Nanobody variants against an Azospirillum carrier domain-containing protein

The starting design is a 124-residue nanobody (VHH), modelled against a carrier domain-containing protein from an unclassified Azospirillum, possibly just one domain of it. Residues are numbered sequentially along each chain, without an antibody numbering scheme.

Target: MAVIRQVEAAIRTALFDPDILVDEQTTAADVDGWDSLSHVRIILEIEKRLGISIDGSEASYVKTVGELVDLIGRILSRSGKVIQR

Starting nanobody: QVQLVESGGGLVQAGDSLRVSCAGSGFIFEDFLMGWFRQAPGKEREFVASILEEPYTDYADSVRGRFTISRDNAESMMYLQMNSLKPEDTAVYYCAARDLLDVENATRGEFGYWGQGTQVTVSS

Here is the predicted structure of the unmutated complex.
């Protein structure tokens, strides 16, 4: 699964712009409408789409989409440890 | 629809290696988080390892450094290479899959699809 495509979809949804394209080097400054308030919406959209919880302090340290993808990929791979049903 | 079939289990001696495999069908293999779980008699099923895509893997502490999870998306296969096996690794090993794109399933972190299991027995 390409985590970056899910992040891109979340950004498009959160910013109401279906034409946004990102790569691993993309920063918030590169994307119109991505600011500190919409960053929160982007993180919430990712959490909803992928069924994960992202620590707000960890999210604040990411500088690029690539770093965000890495954080999400690590969370997803670890998610099986927590679930007992 | 979705099917997961494990194979490669068996009886080995402590210190041996064994590779178990999982064949997936009925889904787009690369879109799933894949995992291995195990269940010893009288115990609850426990997490062993998971793999999303390289480098995103995770392991239970009890197997880290001894077990290696991998996947071959082209062949719809997942593997668990188990080295330095111990009697406490004796269990039924289950392949599991979680559809990361299924927004209708609100169950967070749960694997929705499971194989039948393959028995691994490690004698002392």
């Amino acid at each position: 699964m390409a985590v970056i495509r899910q992040v891109e979809a979340a950004i498009r949804t959160a910013l109401f712009d279906p034409d946004i394209l990102v790569d691993e080097q993309t920063t918030a400054a590169d994307v119109d409408g991505w600011d500190s308030l919409s960053h929160v919406r982007i993180i919430l959209e990712i959490e909803k789409r992928l069924g994960i919880s992202i620590d707000g302090s960890e999210a604040s340290y990411v500088k690029t989409v690539g770093e965000l993808v890495d954080l999400i990929g690590r969370i997803l791979s670890r998610s099986g440890k927590v679930i007992q049903r | 629809q979705v099917q997961l079939v494990e194979s490669g289990g068996g009886l080995v001696q402590a210190g041996d290696s064994l590779r178990v495999s999982c064949a997936g069908s009925g889904f787009i293999f690369e879109d799933f988080l894949m995992g291995w779980f195990r269940q010893a008699p009288g115990k609850e099923r426990e997490f062993v390892a998971s793999i999303l895509e390289e480098p995103y893997t995770d392991y239970a502490d009890s197997v880290r450094g001894r077990f290696t999870i991998s996947r071959d998306n082209a062949e719809s296969m997942m593997y668990l290479q188990m080295n330095s096996l111990k009697p406490e690794d004796t269990a039924v090993y289950y392949c599991a899959a979680r559809d990361l794109l299924d927004v209708e399933n609100a169950t967070r972190g749960e694997f929705g699809y499971w194989g039948q299991g393959t028995q691994v027995t490690v004698s002392s």

The nanobody sits mainly on the target's last helix and the tail that follows. From CDR2, L52 and Y56 cover target D70, G73, R74 and L76, S50 hydrogen-bonds to the backbone of target S77, and D58 forms a salt bridge with target K81. Binder L33 and L100 also meet target L76, while binder F47 and F111 lie against target G80. CDR3 reaches further, with R98 bonding to target L50 and S79, and L101 resting on target Q6. All structures and outcomes here are model predictions, untested by experiment.

Each variant changes the nanobody and is compared with the current lead, which at first is the starting design.

Variant 1. The predicted effect of D31→I on binding, judged against the current lead, is a large reduction. D31, in CDR1, has no steady contact with the target in the starting model, yet with isoleucine there the nanobody cannot be placed reliably. The contacts do not explain this, though the lost negative charge may matter. The change is dropped.

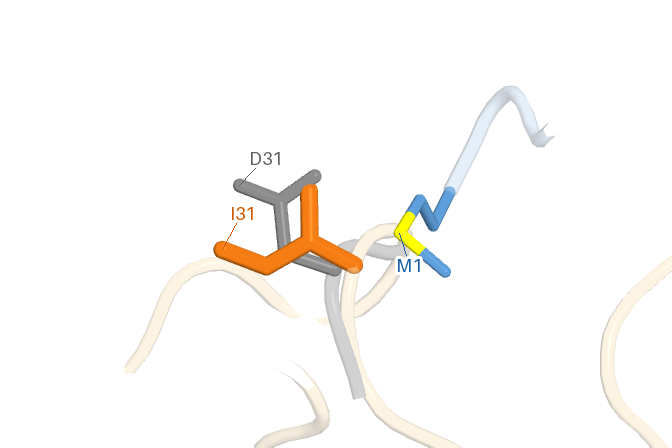
D31→I near target M1, with the old side chain in gray, the new one in orange and target residues in blue. These views use one predicted model apiece and draw its polar contacts as dashes; the text counts only contacts that most of the models share.

Variant 2. If we introduce G109→I/E110→Y, what we expect to see is looser binding. Both positions are at the edge of the interface in CDR3, where G109 grazes target G51 and S79 and E110 grazes target R85. The variant has no dependable pose. Two bulky side chains may crowd this stretch, but their effects cannot be separated. Neither is kept.

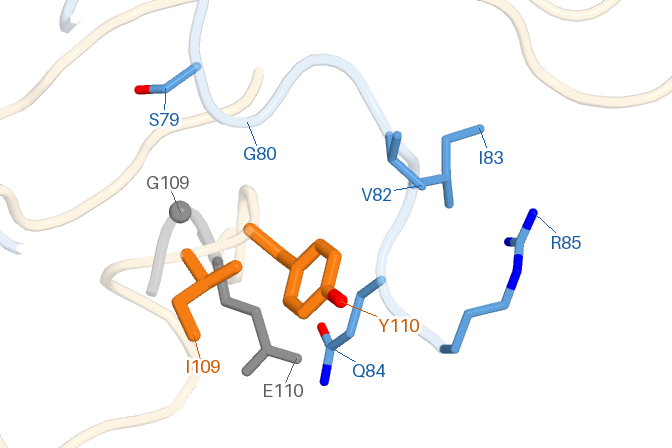
G109→I/E110→Y beside target S79, G80 and V82 to R85.

Variant 3. So here's the deal with Y56→A: it is predicted to bind the target much worse. The CDR2 tyrosine lies across target D70, G73 and R74, and without it the model finds no convincing placement. A glycine leaves a flat patch on a helix that a ring can cover well, and alanine is probably too short to do that. Y56 stays.

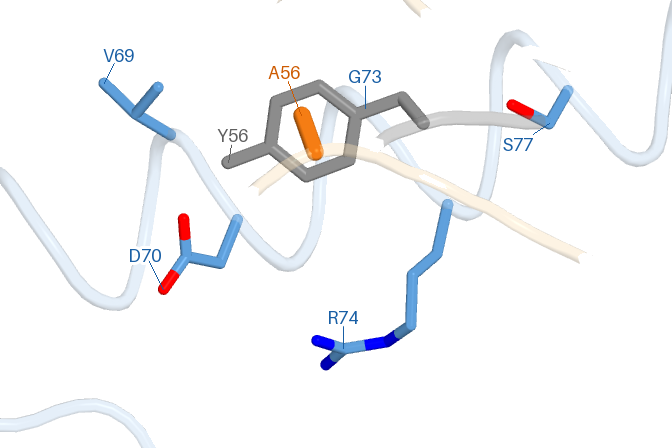
Y56→A with target V69, D70, G73, R74 and S77.

Variant 4. For E53→I, the effect on computed binding is a large reduction. This CDR2 glutamate only brushes target M1, A2 and V3, and the isoleucine variant's pose is uncertain. Such light contact does not account for the loss. An acid may suit the positively charged amino terminus of the modelled chain, but that is conjecture. E53 stays.

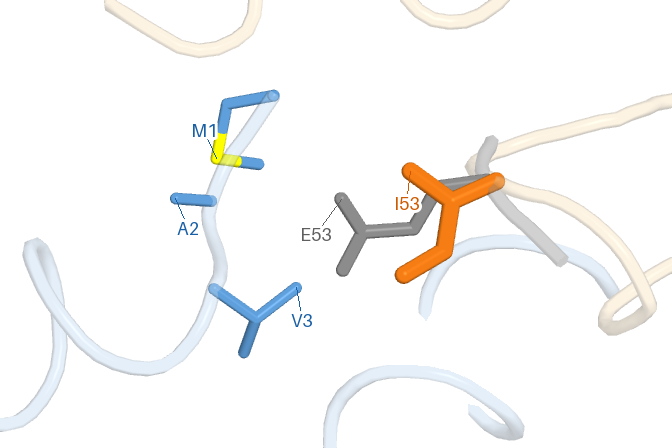
E53→I, laid onto the earlier design's pose, next to target M1, A2 and V3.

Variant 5. If we introduce L33→Y, the prediction is much looser binding. L33 in CDR1 rests against target L76, a simple pairing of hydrophobic side chains. With tyrosine, no trustworthy complex emerges, perhaps because a long, rigid ring fits poorly between the nanobody and the helix. The lead is unchanged.

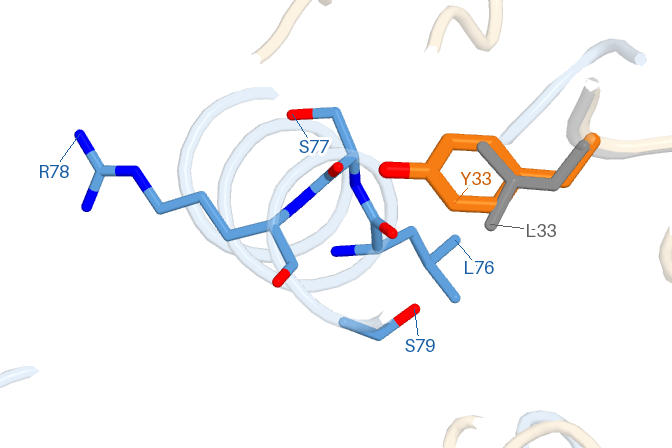
L33→Y, laid onto the earlier design's pose, with target L76, S77, R78 and S79.

Variant 6. Here's the deal with L100→H: its modelled binding is much worse. L100 meets target L76 from CDR3, and the histidine variant does not settle into a reliable pose. A polar ring is probably a poor substitute for leucine against this hydrophobic spot. L100 is retained.

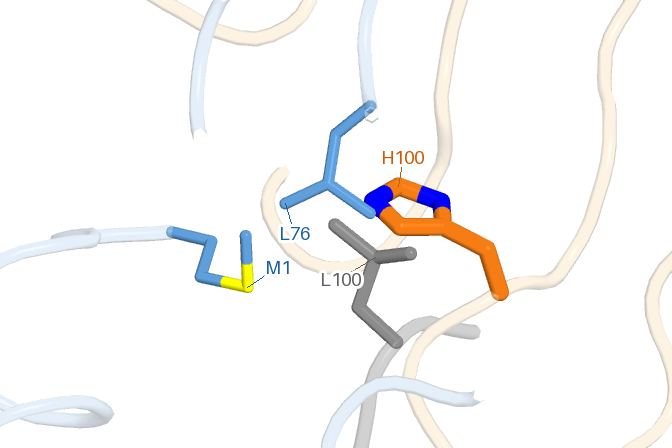
L100→H with target M1 and L76.

Variant 7. The effect of L101→M on predicted binding is a large improvement. Leucine at this CDR3 position touches target Q6, whereas methionine reaches both Q6 and A2 on the target's first helix. Nearby, the backbone of binder L100 gains a hydrogen bond to target Q6 and binder V103 settles against target R49, although binder L52 loses its contact with target L76. The flexible, unbranched side chain seems to let CDR3 seat more fully. This becomes the current lead.

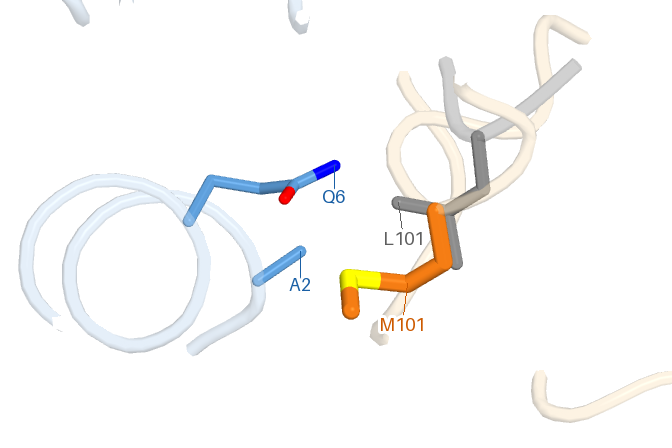
L101→M against target A2 and Q6.

Variant 8. With Y59→F/R108→E, we expect to see tighter binding. Position 59 in CDR2 bonds to target K81 through its backbone, with or without the hydroxyl. In CDR3, R108 lies against target I83, while E108 instead contacts target I52 and makes a backbone-to-backbone hydrogen bond with target G51. Removing a positive charge may suit a surface rich in arginine and lysine. The visible difference is at 108, but neither change is tried alone. Both go into the current lead.

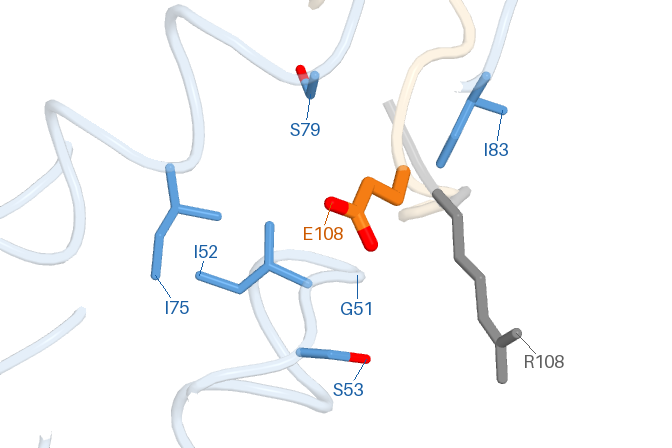
R108→E with target G51, I52, S53, I75, S79 and I83.

Variant 9. So here's the deal with D31→F: the model has it binding worse. In the current lead, D31 forms a salt bridge with target R5. Phenylalanine leans on target A2 and R5 but cannot pair with the charge. With isoleucine also faring poorly here, the likely reading is that an acid is worth more than hydrophobic contact. D31 stays.

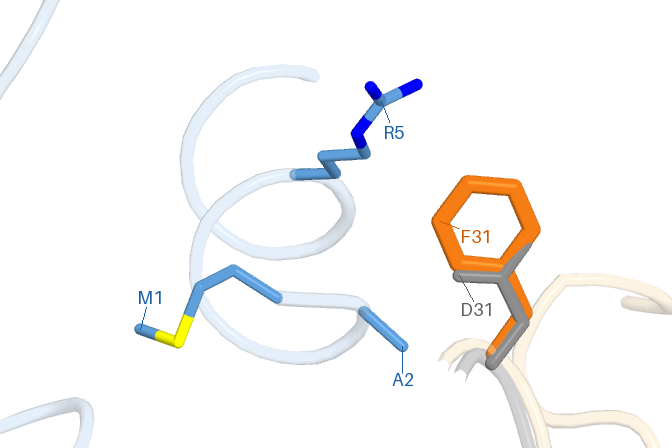
D31→F with target M1, A2 and R5.

Variant 10. The computed effect of F59→Q/G109→Y on binding is a reduction. Q59 keeps the backbone bond to target K81. Y109 keeps the glycine's backbone bond to target Q84, adds contact with target I52, S79 and V82, and hydrogen-bonds to the backbone of target S53. Binder E108, however, loses its backbone bond to target G51. Bulk at 109 may disturb the loop despite the added contacts, in keeping with variant 2, but both variants carry a second change. Neither change is kept.

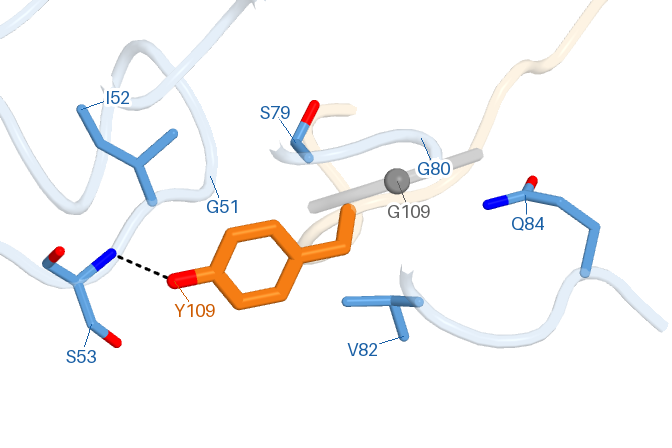
G109→Y among target G51, I52, S53, S79, G80, V82 and Q84.

Variant 11. If we introduce E110→Q, the model shows tighter binding. The glutamate hardly reaches target Q84, while glutamine lies against target R85 and hydrogen-bonds to the backbone of target I83 and R85. An amide can donate hydrogen bonds and a carboxylate cannot, which plausibly explains the hold on the tail. Binder D58 gains contact with target S77, binder F111 regains target G80, and binder E108 trades its backbone bond to target G51 for simple contact. This is now the current lead.

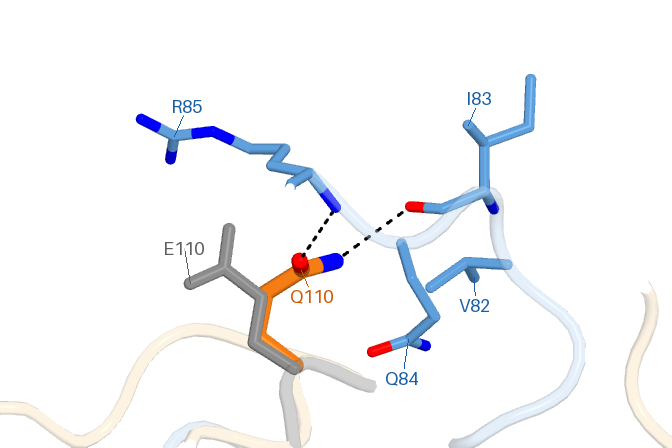
E110→Q along target V82, I83, Q84 and R85.

Variant 12. Here's the deal with Q110→F: it is expected to bind worse. The ring contacts target I52, S79, G80 and I83, and its backbone bonds to target Q84, but the glutamine's bonds to the tail are gone. Binder D61 gains a salt bridge with target K81, while binder D58, A106 and E108 lose contact with target S77, L50 and G51, respectively. The amide's bonds appear more useful than the ring's broad contact. Q110 stays.

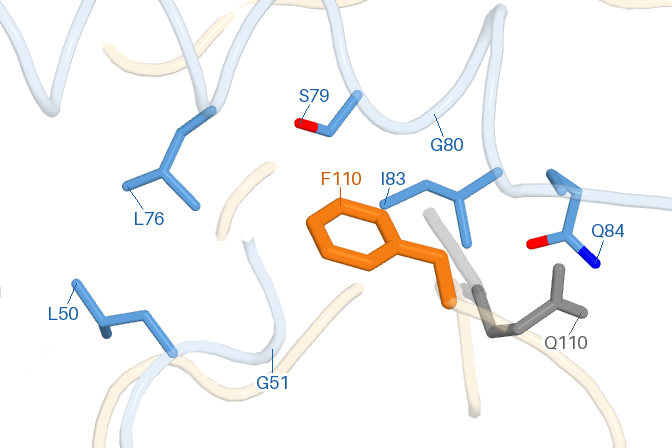
Q110→F with target L50, G51, L76, S79, G80, I83 and Q84.

Variant 13. The effect of F111→L on modelled binding is a large reduction. F111 in CDR3 covers target G80 and bonds through its backbone to target Q84. Leucine does neither and touches target I83, as binder F37 now does too. Binder G109 and Q110 also lose their hydrogen bonds to the tail. The flat ring over glycine probably holds the tail in register for all these bonds. F111 is retained.

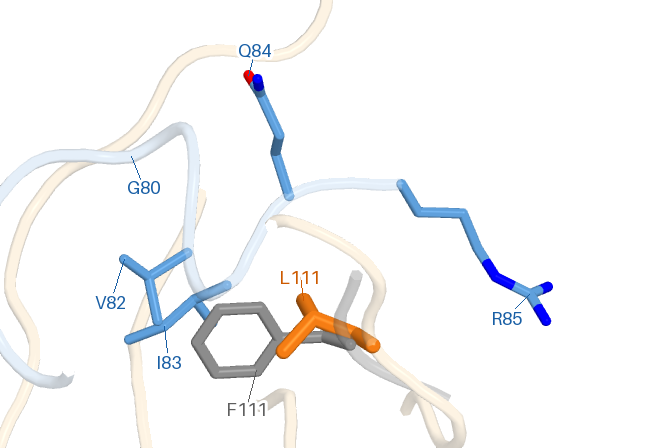
F111→L with target G80 and V82 to R85.

Variant 14. With L52→I/V103→Q, the prediction is much looser binding. Binder L52 spans target M1, V3 and G73, whereas isoleucine touches target G73 and L76 and gives up the start of the chain. Q103 keeps the valine's contact with target R49 and adds a hydrogen bond to it. The lost reach at 52 is a plausible cause, but the cost of a polar residue at 103 cannot be ruled out. Both are dropped.

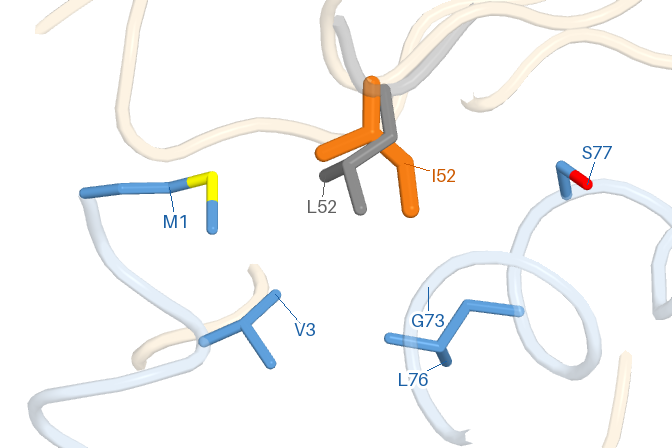
L52→I with target M1, V3, G73, L76 and S77.

Variant 15. So here's the deal with L33→W: by prediction, it binds worse. In the current lead, L33 only skims target L76 and S79. Tryptophan presses on target L76, S77 and G80, but binder S50 loses its bond to target S77 and binder D58 its contact with target R78. As with tyrosine, a large ring seems to be a poor fit, here apparently at the expense of CDR2. L33 stays.

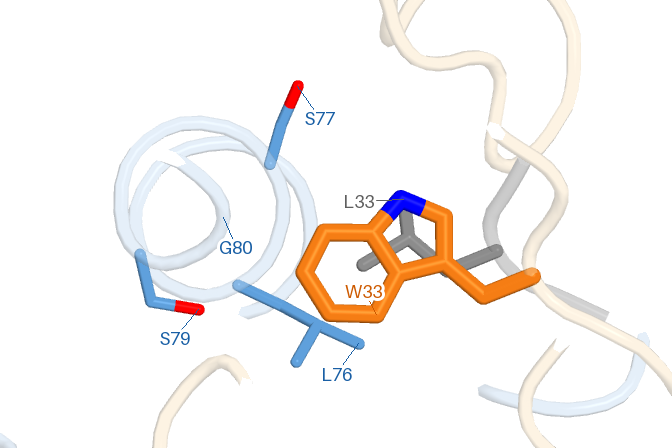
L33→W against target L76, S77, S79 and G80.

Variant 16. Judged against the current lead, the predicted effect of L52→A is a reduction in binding. Alanine loses target M1 and V3 and makes only faint contact with target G73, L76 and S77. This single change suggests that leucine's reach between the target's two terminal helices matters, which also fits variant 14. L52 is retained.

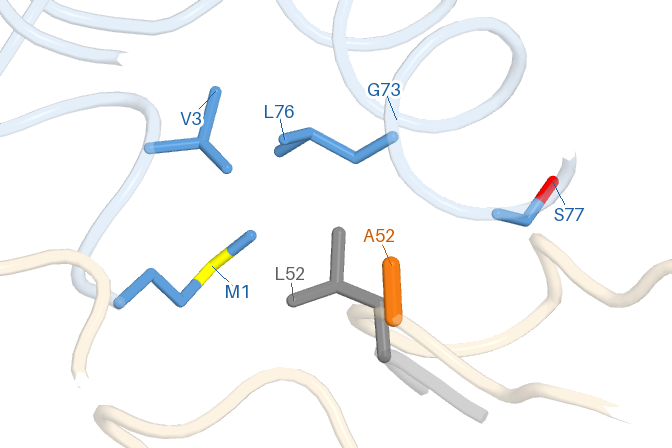
L52→A with target M1, V3, G73, L76 and S77.

Variant 17. If we introduce S50→G/F59→G, what we expect is much looser binding. Losing the serine hydroxyl removes the bond to the backbone of target S77, while G59 still bonds to target K81. Binder F37, E53 and Y56 lose contact with target Q84, M1 and R74, respectively, though binder E108 gains some contacts. Two glycines may make CDR2 too flexible, and the loss cannot be assigned to either alone. Neither is kept.

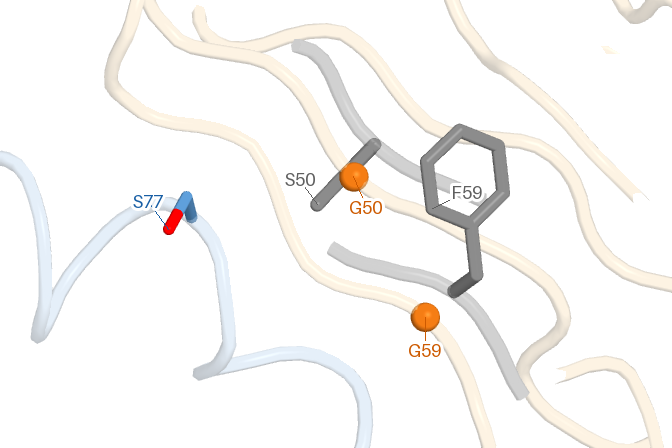
S50→G/F59→G with target S77.

Variant 18. Here's the deal with V103→I: it is predicted to bind about the same. Both side chains rest on target R49, so the extra carbon seems to add little. Elsewhere, binder Q110 loses its packing against target R85. The current lead keeps V103.

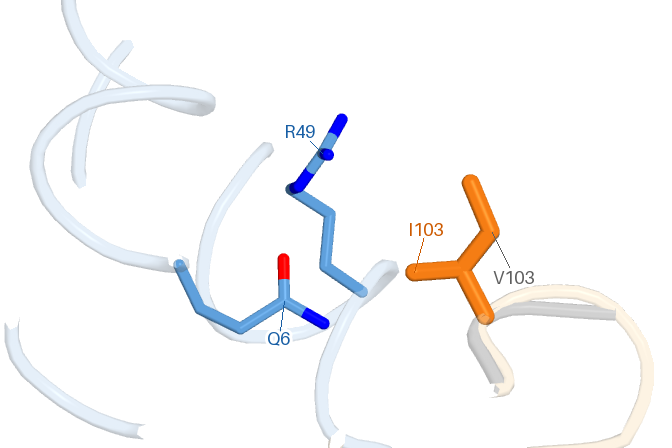
V103→I near target Q6 and R49.

The best design overall is variant 11, carrying Y59→F/L101→M/R108→E/E110→Q. Its predicted binding is much better than that of the starting design, and its interface is modelled with confidence.

Final nanobody: QVQLVESGGGLVQAGDSLRVSCAGSGFIFEDFLMGWFRQAPGKEREFVASILEEPYTDFADSVRGRFTISRDNAESMMYLQMNSLKPEDTAVYYCAARDLMDVENATEGQFGYWGQGTQVTVSS

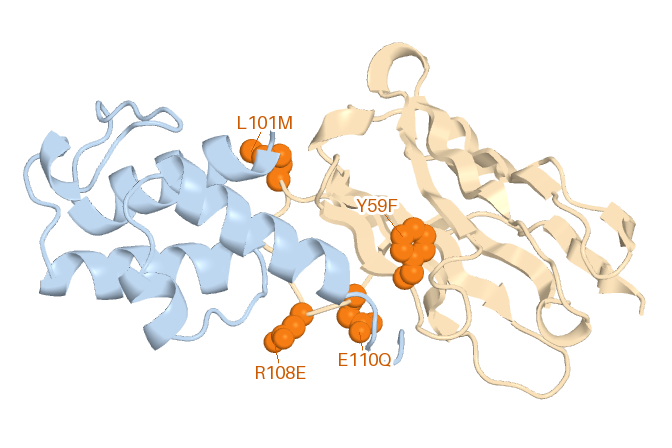
The whole final complex, with the target in pale blue, the nanobody in pale orange and the side chains that differ from the start as orange spheres.

For this target, the predictions favor a binder that covers the last helix while holding both ends of the chain. Over the target's exposed glycines they favor aromatic rings, with binder Y56 on G73 and binder F111 on G80. They favor leucine at binder positions 33, 52 and 100, flexible methionine at 101 against target A2 and Q6, and a small branched side chain at 103 against target R49.

On the polar side, they favor an acid at binder position 31 for target R5, glutamate at 53 beside target M1, and glutamine at 110 to bond to the tail's backbone. The best model also pairs binder D58 with target K81, S50 with target S77 and E108 with target S53, although none of these binder residues is varied alone.

The predictions argue against replacing the acids at 31 and 53 with hydrophobic residues, shrinking 52, 56 or 111, and placing rings at 33, 100 or 110. With less certainty, they also discourage bulk at 109 and added glycines in CDR2. Extra contact tends not to help in these models when it displaces an existing hydrogen bond or salt bridge.